# Fitting a minibinder to a Sel1 repeat protein

A leucine on a target helix sat at the heart of this binding site, where the first and third helices of a 68-residue minibinder met it. The target was a Sel1 repeat family protein from Hyphomonadaceae. All structures and outcomes here were predicted rather than measured, and real binding may differ.

Target sequence: MPFADYSVDLATMLHSESAPEELYQAGLVYATGLNVEIDLIAAHKWFNLAALRGSEEAKAQRAEMAEMMSTDEVKQALQAAREWLKLMN

Starting binder: DEIERELEVVVAVFRRLVETHGQDKEPFEALEAELNRIVATGGSEEEKEALYEKLKELFREVMEEIFQ

That leucine was Leu28. Each mutant was compared with the parent sequence, meaning the best binder up to that point.

## 1. p.Val13His

Val13, in the binder's first helix, rested against target Ala31 and Thr32 and made a backbone hydrogen bond to Gln61. Histidine here was expected to lower affinity sharply. No reliable complex emerged, suggesting that the larger, polar ring did not fit.

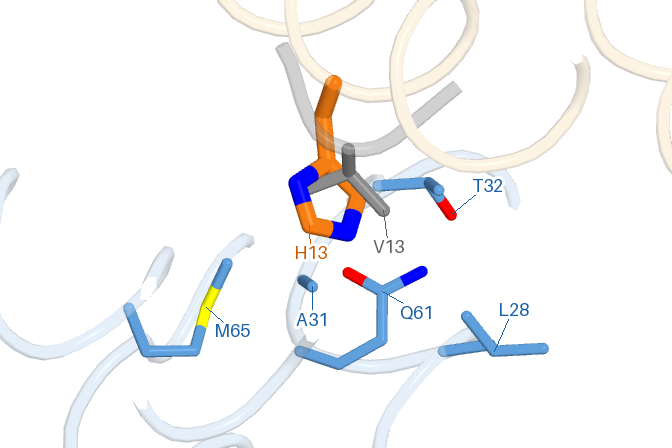
p.Val13His, with the old side chain gray, the new one orange, and target residues including Ala31, Thr32 and Gln61 blue. Each close-up shows one of several predicted models, with close polar atoms joined by dashes; the text counts only contacts that most of the models share.

## 2. p.Phe67Met

Phe67, in the binder's third helix, lay against target Glu21, Tyr24, Gln25 and Leu28. Carrying methionine instead, the binder was severely impaired in predicted binding. Its placement became uncertain, perhaps because a flexible chain could not replace a broad, flat ring.

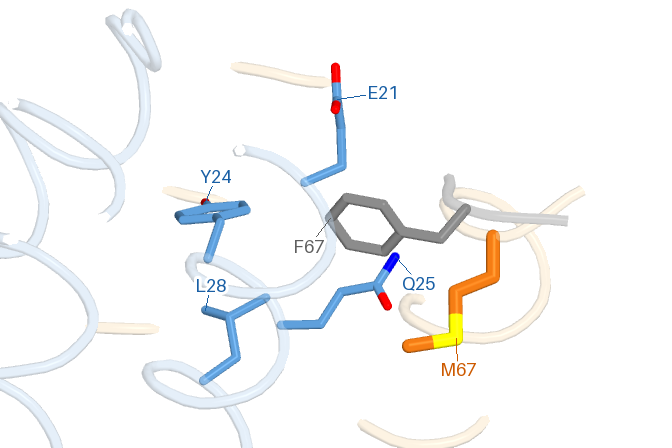
p.Phe67Met beside target Glu21, Tyr24, Gln25 and Leu28.

## 3. p.Val10Phe + p.Arg16His

Binder Val10 touched target Thr32, while binder Arg16 lay along Ala60 and Gln61 and formed a salt bridge with Glu64. With both edits, modelled binding worsened greatly. No dependable arrangement was found; crowding at position 10, lost charge at 16, or both could have been responsible.

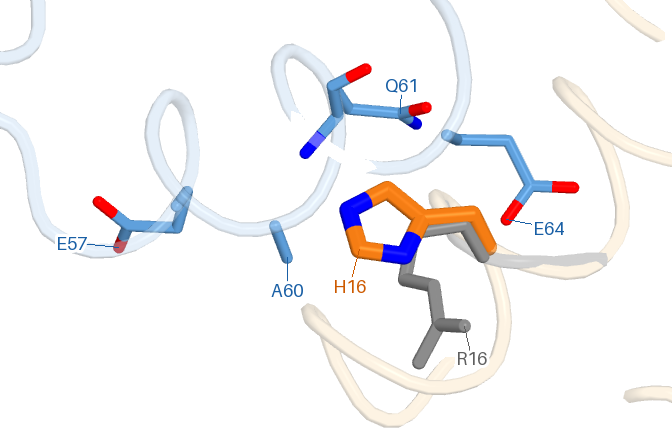
p.Arg16His overlaid on the parent's pose, near target Glu57, Ala60, Gln61 and Glu64.

## 4. p.Arg16Met

This edit replaced only Arg16, the partner of target Glu64. It rendered the binder far less sticky in the prediction, with no convincing docking. Methionine is long but uncharged, so the salt bridge probably mattered.

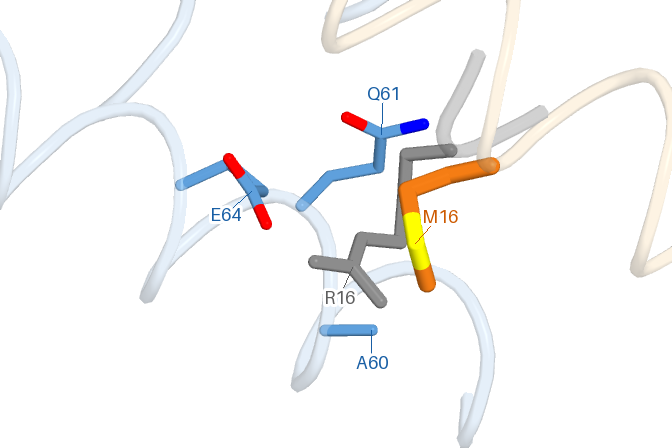
p.Arg16Met beside target Ala60, Gln61 and Glu64.

## 5. p.Met63Ile

From the binder's third helix, Met63 reached target Phe3, Gln25 and Leu28. Isoleucine was expected to lower affinity. It kept only Phe3, and binder Leu17 also lost Leu28. The shorter, branched side chain apparently lacked the reach.

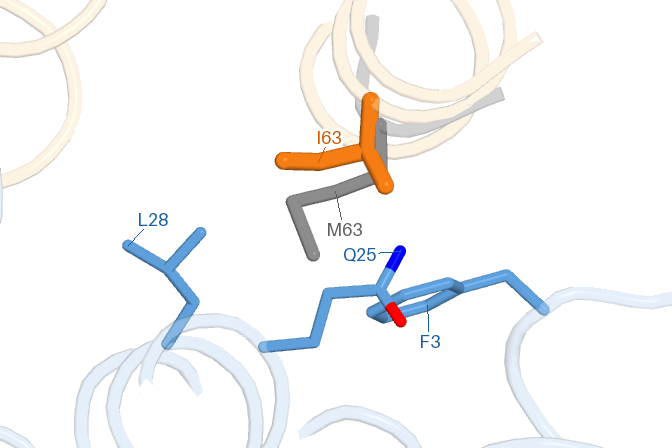
p.Met63Ile with target Phe3, Gln25 and Leu28.

## 6. p.Val13Ile + p.Phe67Asn

These edits replaced the valine beside target Ala31 and the ring beside target Tyr24. Carrying both, the binder was greatly impaired in computed binding and could not be placed reliably. Added bulk at 13 or lost aromatic packing at 67 might explain it.

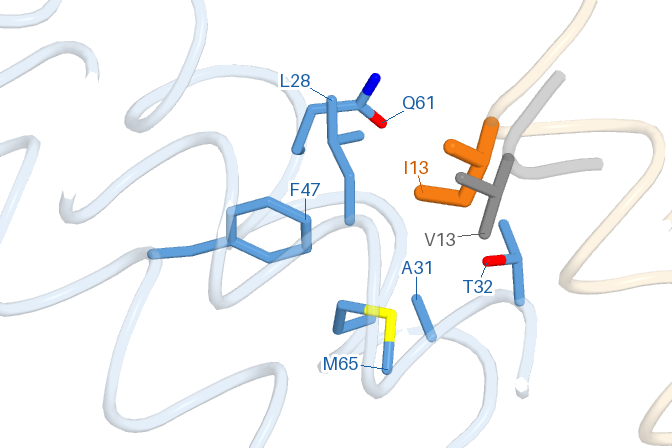
p.Val13Ile among target residues including Ala31, Thr32 and Gln61.

## 7. p.Glu6Gln + p.Phe67Tyr

Glu6, early in the binder's first helix, touched target Ile38, while Phe67 covered the patch around target Tyr24. With this pair, predicted binding held about level, and the parent sequence stayed.

Gln6 kept Ile38. Tyr67 hydrogen-bonded to target Glu21 but left Leu28, as did binder Leu17, and binder His21 lost target Glu57. The new bond may have offset the lost packing.

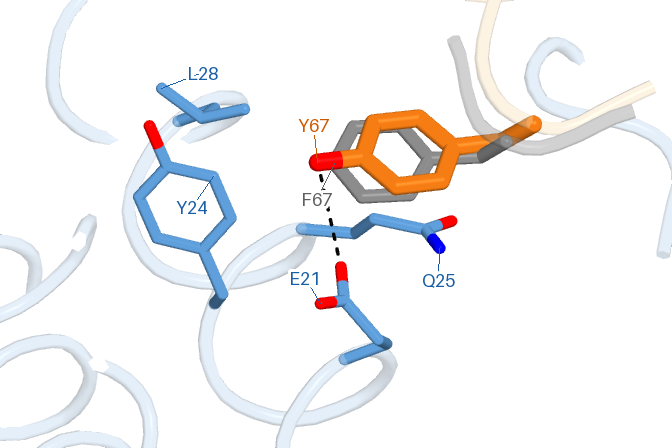
p.Phe67Tyr beside target Glu21, Tyr24, Gln25 and Leu28.

## 8. p.Phe59Gln

Phe59, in the binder's third helix, nestled among target Leu28, Thr32 and Leu34. Glutamine made the modelled binder less sticky. It hydrogen-bonded to Thr32 but lost both leucines, and binder Met63 lost target Phe3. A polar bond seemed poor compensation for hydrophobic packing.

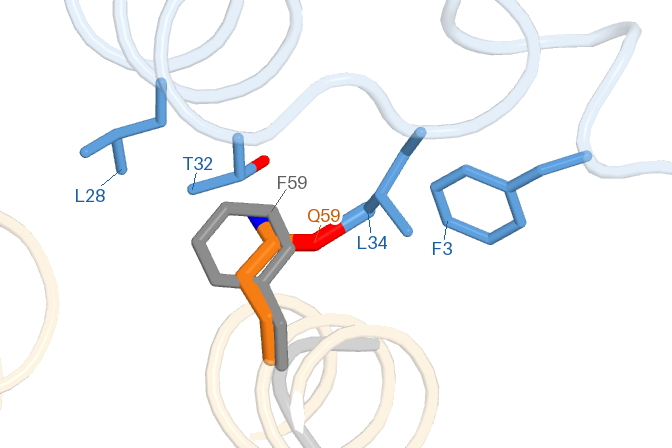
p.Phe59Gln with target Phe3, Leu28, Thr32 and Leu34.

## 9. p.Val9Leu + p.Arg16His

In the binder's first helix, Val9 touched target Met68 and Arg16 paired with target Glu64. Together, the edits were expected to lower affinity steeply. No trustworthy complex formed, as with every earlier replacement of Arg16, so leucine's own effect remained unknown.

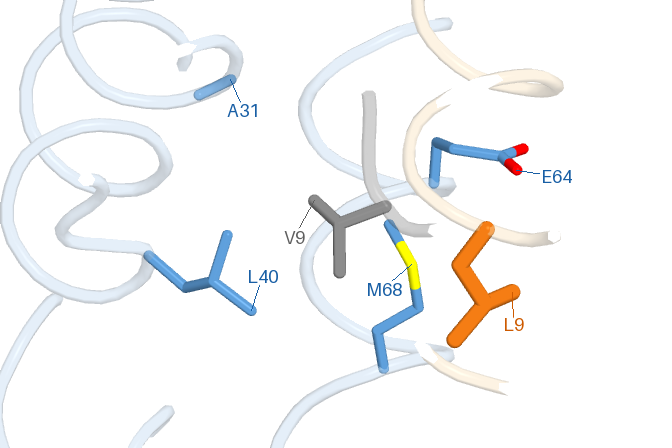
p.Val9Leu overlaid on the parent's pose, near target Ala31, Leu40, Glu64 and Met68.

## 10. p.Tyr52His

Tyr52, in the binder's third helix, only grazed target Thr32, Gly33 and Ile38. Carrying histidine, the binder was improved in predicted binding and became the parent sequence.

His52 hydrogen-bonded to the backbone of Thr32, and binder Arg5 gained a salt bridge with target Glu73. The smaller ring probably brought a polar atom into better position.

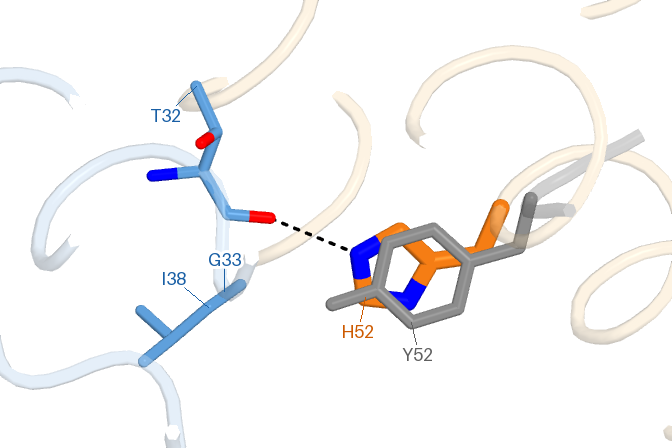
p.Tyr52His beside target Thr32, Gly33 and Ile38.

## 11. p.Arg5Tyr + p.Lys56Tyr

Binder Arg5 held target Glu73 and the backbone of Met68, while Lys56, in the third helix, leaned on target Leu34. With tyrosine at both positions, computed binding worsened drastically. The binder had no clear placement; lost positive charge and added bulk were both plausible causes.

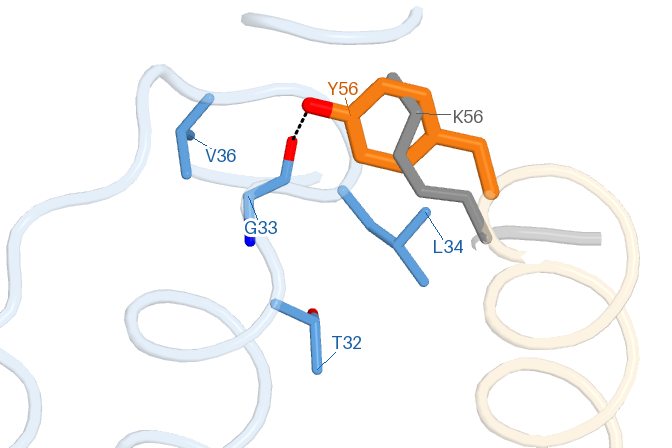
p.Lys56Tyr near target Thr32, Gly33, Leu34 and Val36.

## 12. p.Glu8Lys

Glu8, in the binder's first helix, merely brushed target Met68. Lysine rendered the binder far stickier in the prediction and joined His52 in the parent sequence.

Lys8 itself still only brushed Met68. Binder Val13 gained packing against target Gln61, His21 a hydrogen bond to target Glu57, and Lys56 contact with target Gly33, while Ala12 lost target Glu64. The charge reversal may have suited this acidic surface, although no direct contact from Lys8 explained the gain.

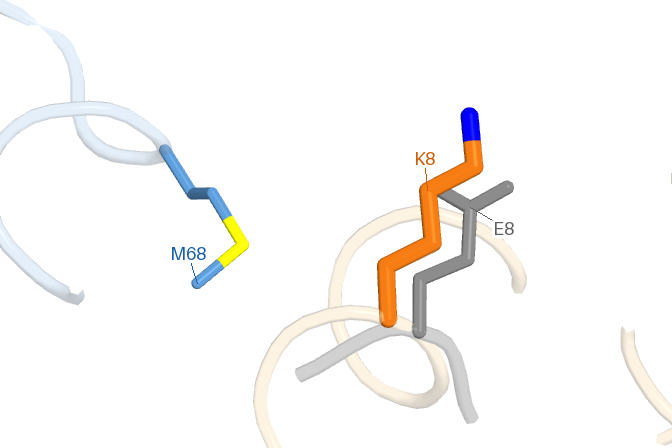
p.Glu8Lys beside target Met68.

## 13. p.Lys56Tyr

Binder Lys56 now rested on Gly33 in a target loop. Tyrosine alone was expected to lower affinity substantially. It touched target Leu34 and hydrogen-bonded to Asn35, but packing shifted along the binder's first helix, where Arg5 lost both Met68 and Glu73. The ring may have nudged the whole binder out of position.

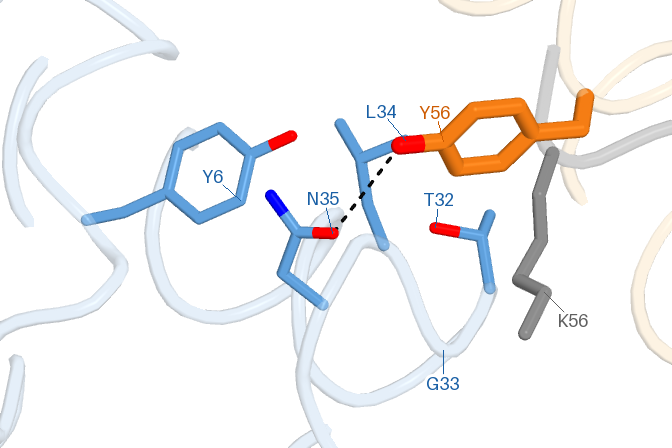
p.Lys56Tyr with target residues including Gly33, Leu34 and Asn35.

## 14. p.Ala12Asn + p.Gln68Val

Binder Ala12 touched target Met68, and the binder's terminal Gln68 skimmed target Phe3. Carrying both edits, the binder was impaired in modelled binding.

Asn12 kept Met68, and Val68 made no lasting contact. Binder Arg16 gained packing against Glu64, but Leu17 lost target Leu28 and His21 its hydrogen bond to target Glu57. Those losses perhaps dominated, though neither edit could be singled out.

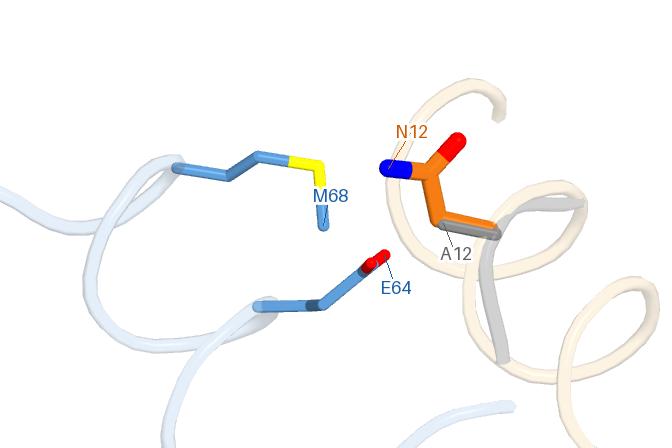
p.Ala12Asn beside target Glu64 and Met68.

## 15. p.Phe14Ile + p.Gln23Ile

Neither Phe14, in the binder's first helix, nor Gln23, in the following loop, consistently touched the target. With isoleucine at both, predicted binding improved, and the pair entered the parent sequence.

Neither isoleucine made steady contact either. However, binder Val13 traded target Ala31 for Thr32, Lys56 gained target Leu34, and Phe59 gained target Val29, while Ala12 lost target Met68. Repacking within the binder may have adjusted its helices.

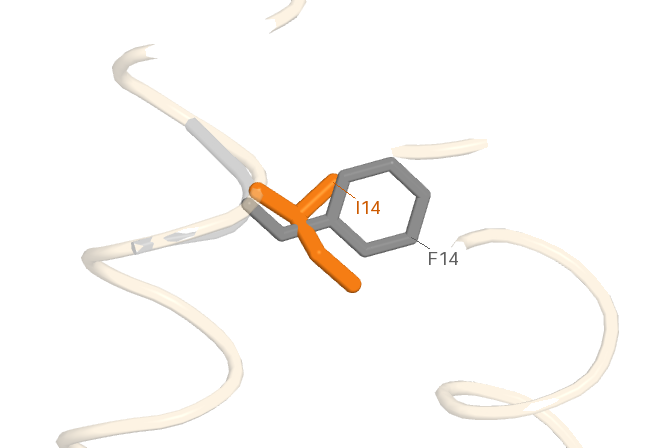
p.Phe14Ile, with no target residue close enough to draw.

## 16. p.Phe59Trp

Binder Phe59 now contacted target Leu28, Val29, Thr32 and Leu34. Tryptophan made the binder far less sticky in the prediction, leaving its position unresolved. The double ring was probably too large for this patch.

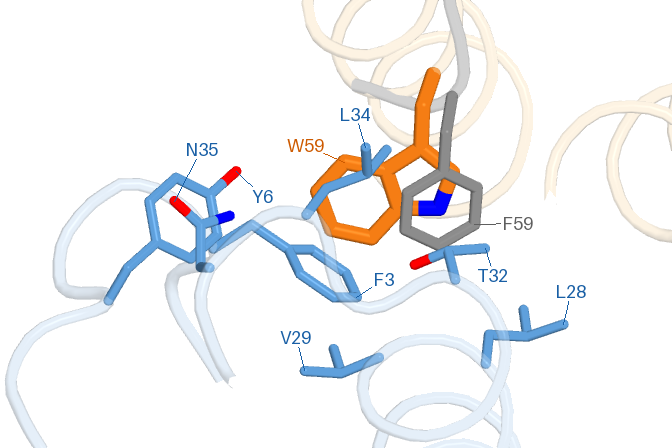
p.Phe59Trp among target residues including Leu28, Val29, Thr32 and Leu34.

## What this target wants from a binder

The best design carried p.Glu8Lys + p.Phe14Ile + p.Gln23Ile + p.Tyr52His. It had a confidently modelled interface and was predicted to bind far better than the start.

Final binder: DEIERELKVVVAVIRRLVETHGIDKEPFEALEAELNRIVATGGSEEEKEALHEKLKELFREVMEEIFQ

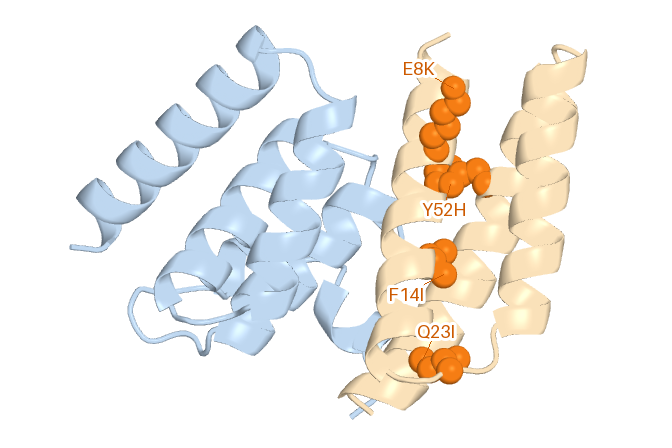
The final complex, with the target pale blue, the binder pale orange, and side chains changed from the start as orange spheres.

The predictions favored a hydrophobic center around target Leu28, built from binder Leu17, phenylalanine at 59, a long methionine at 63 and an aromatic ring at 67. Compact valines at 9, 10 and 13 seated the first helix.

Around that center, they favored positive and polar side chains: binder Arg5 for target Glu73, Arg15 and Arg16 for target Glu64, His21 for target Glu57, and His52 for the backbone of target Thr32. Lysine was preferred at 8 and 56, and the isoleucines at 14 and 23 helped as a pair.

They argued against removing Arg16's charge, placing histidine at 13, tyrosine at 56 or tryptophan at 59, and giving up hydrophobic coverage at 59, 63 or 67.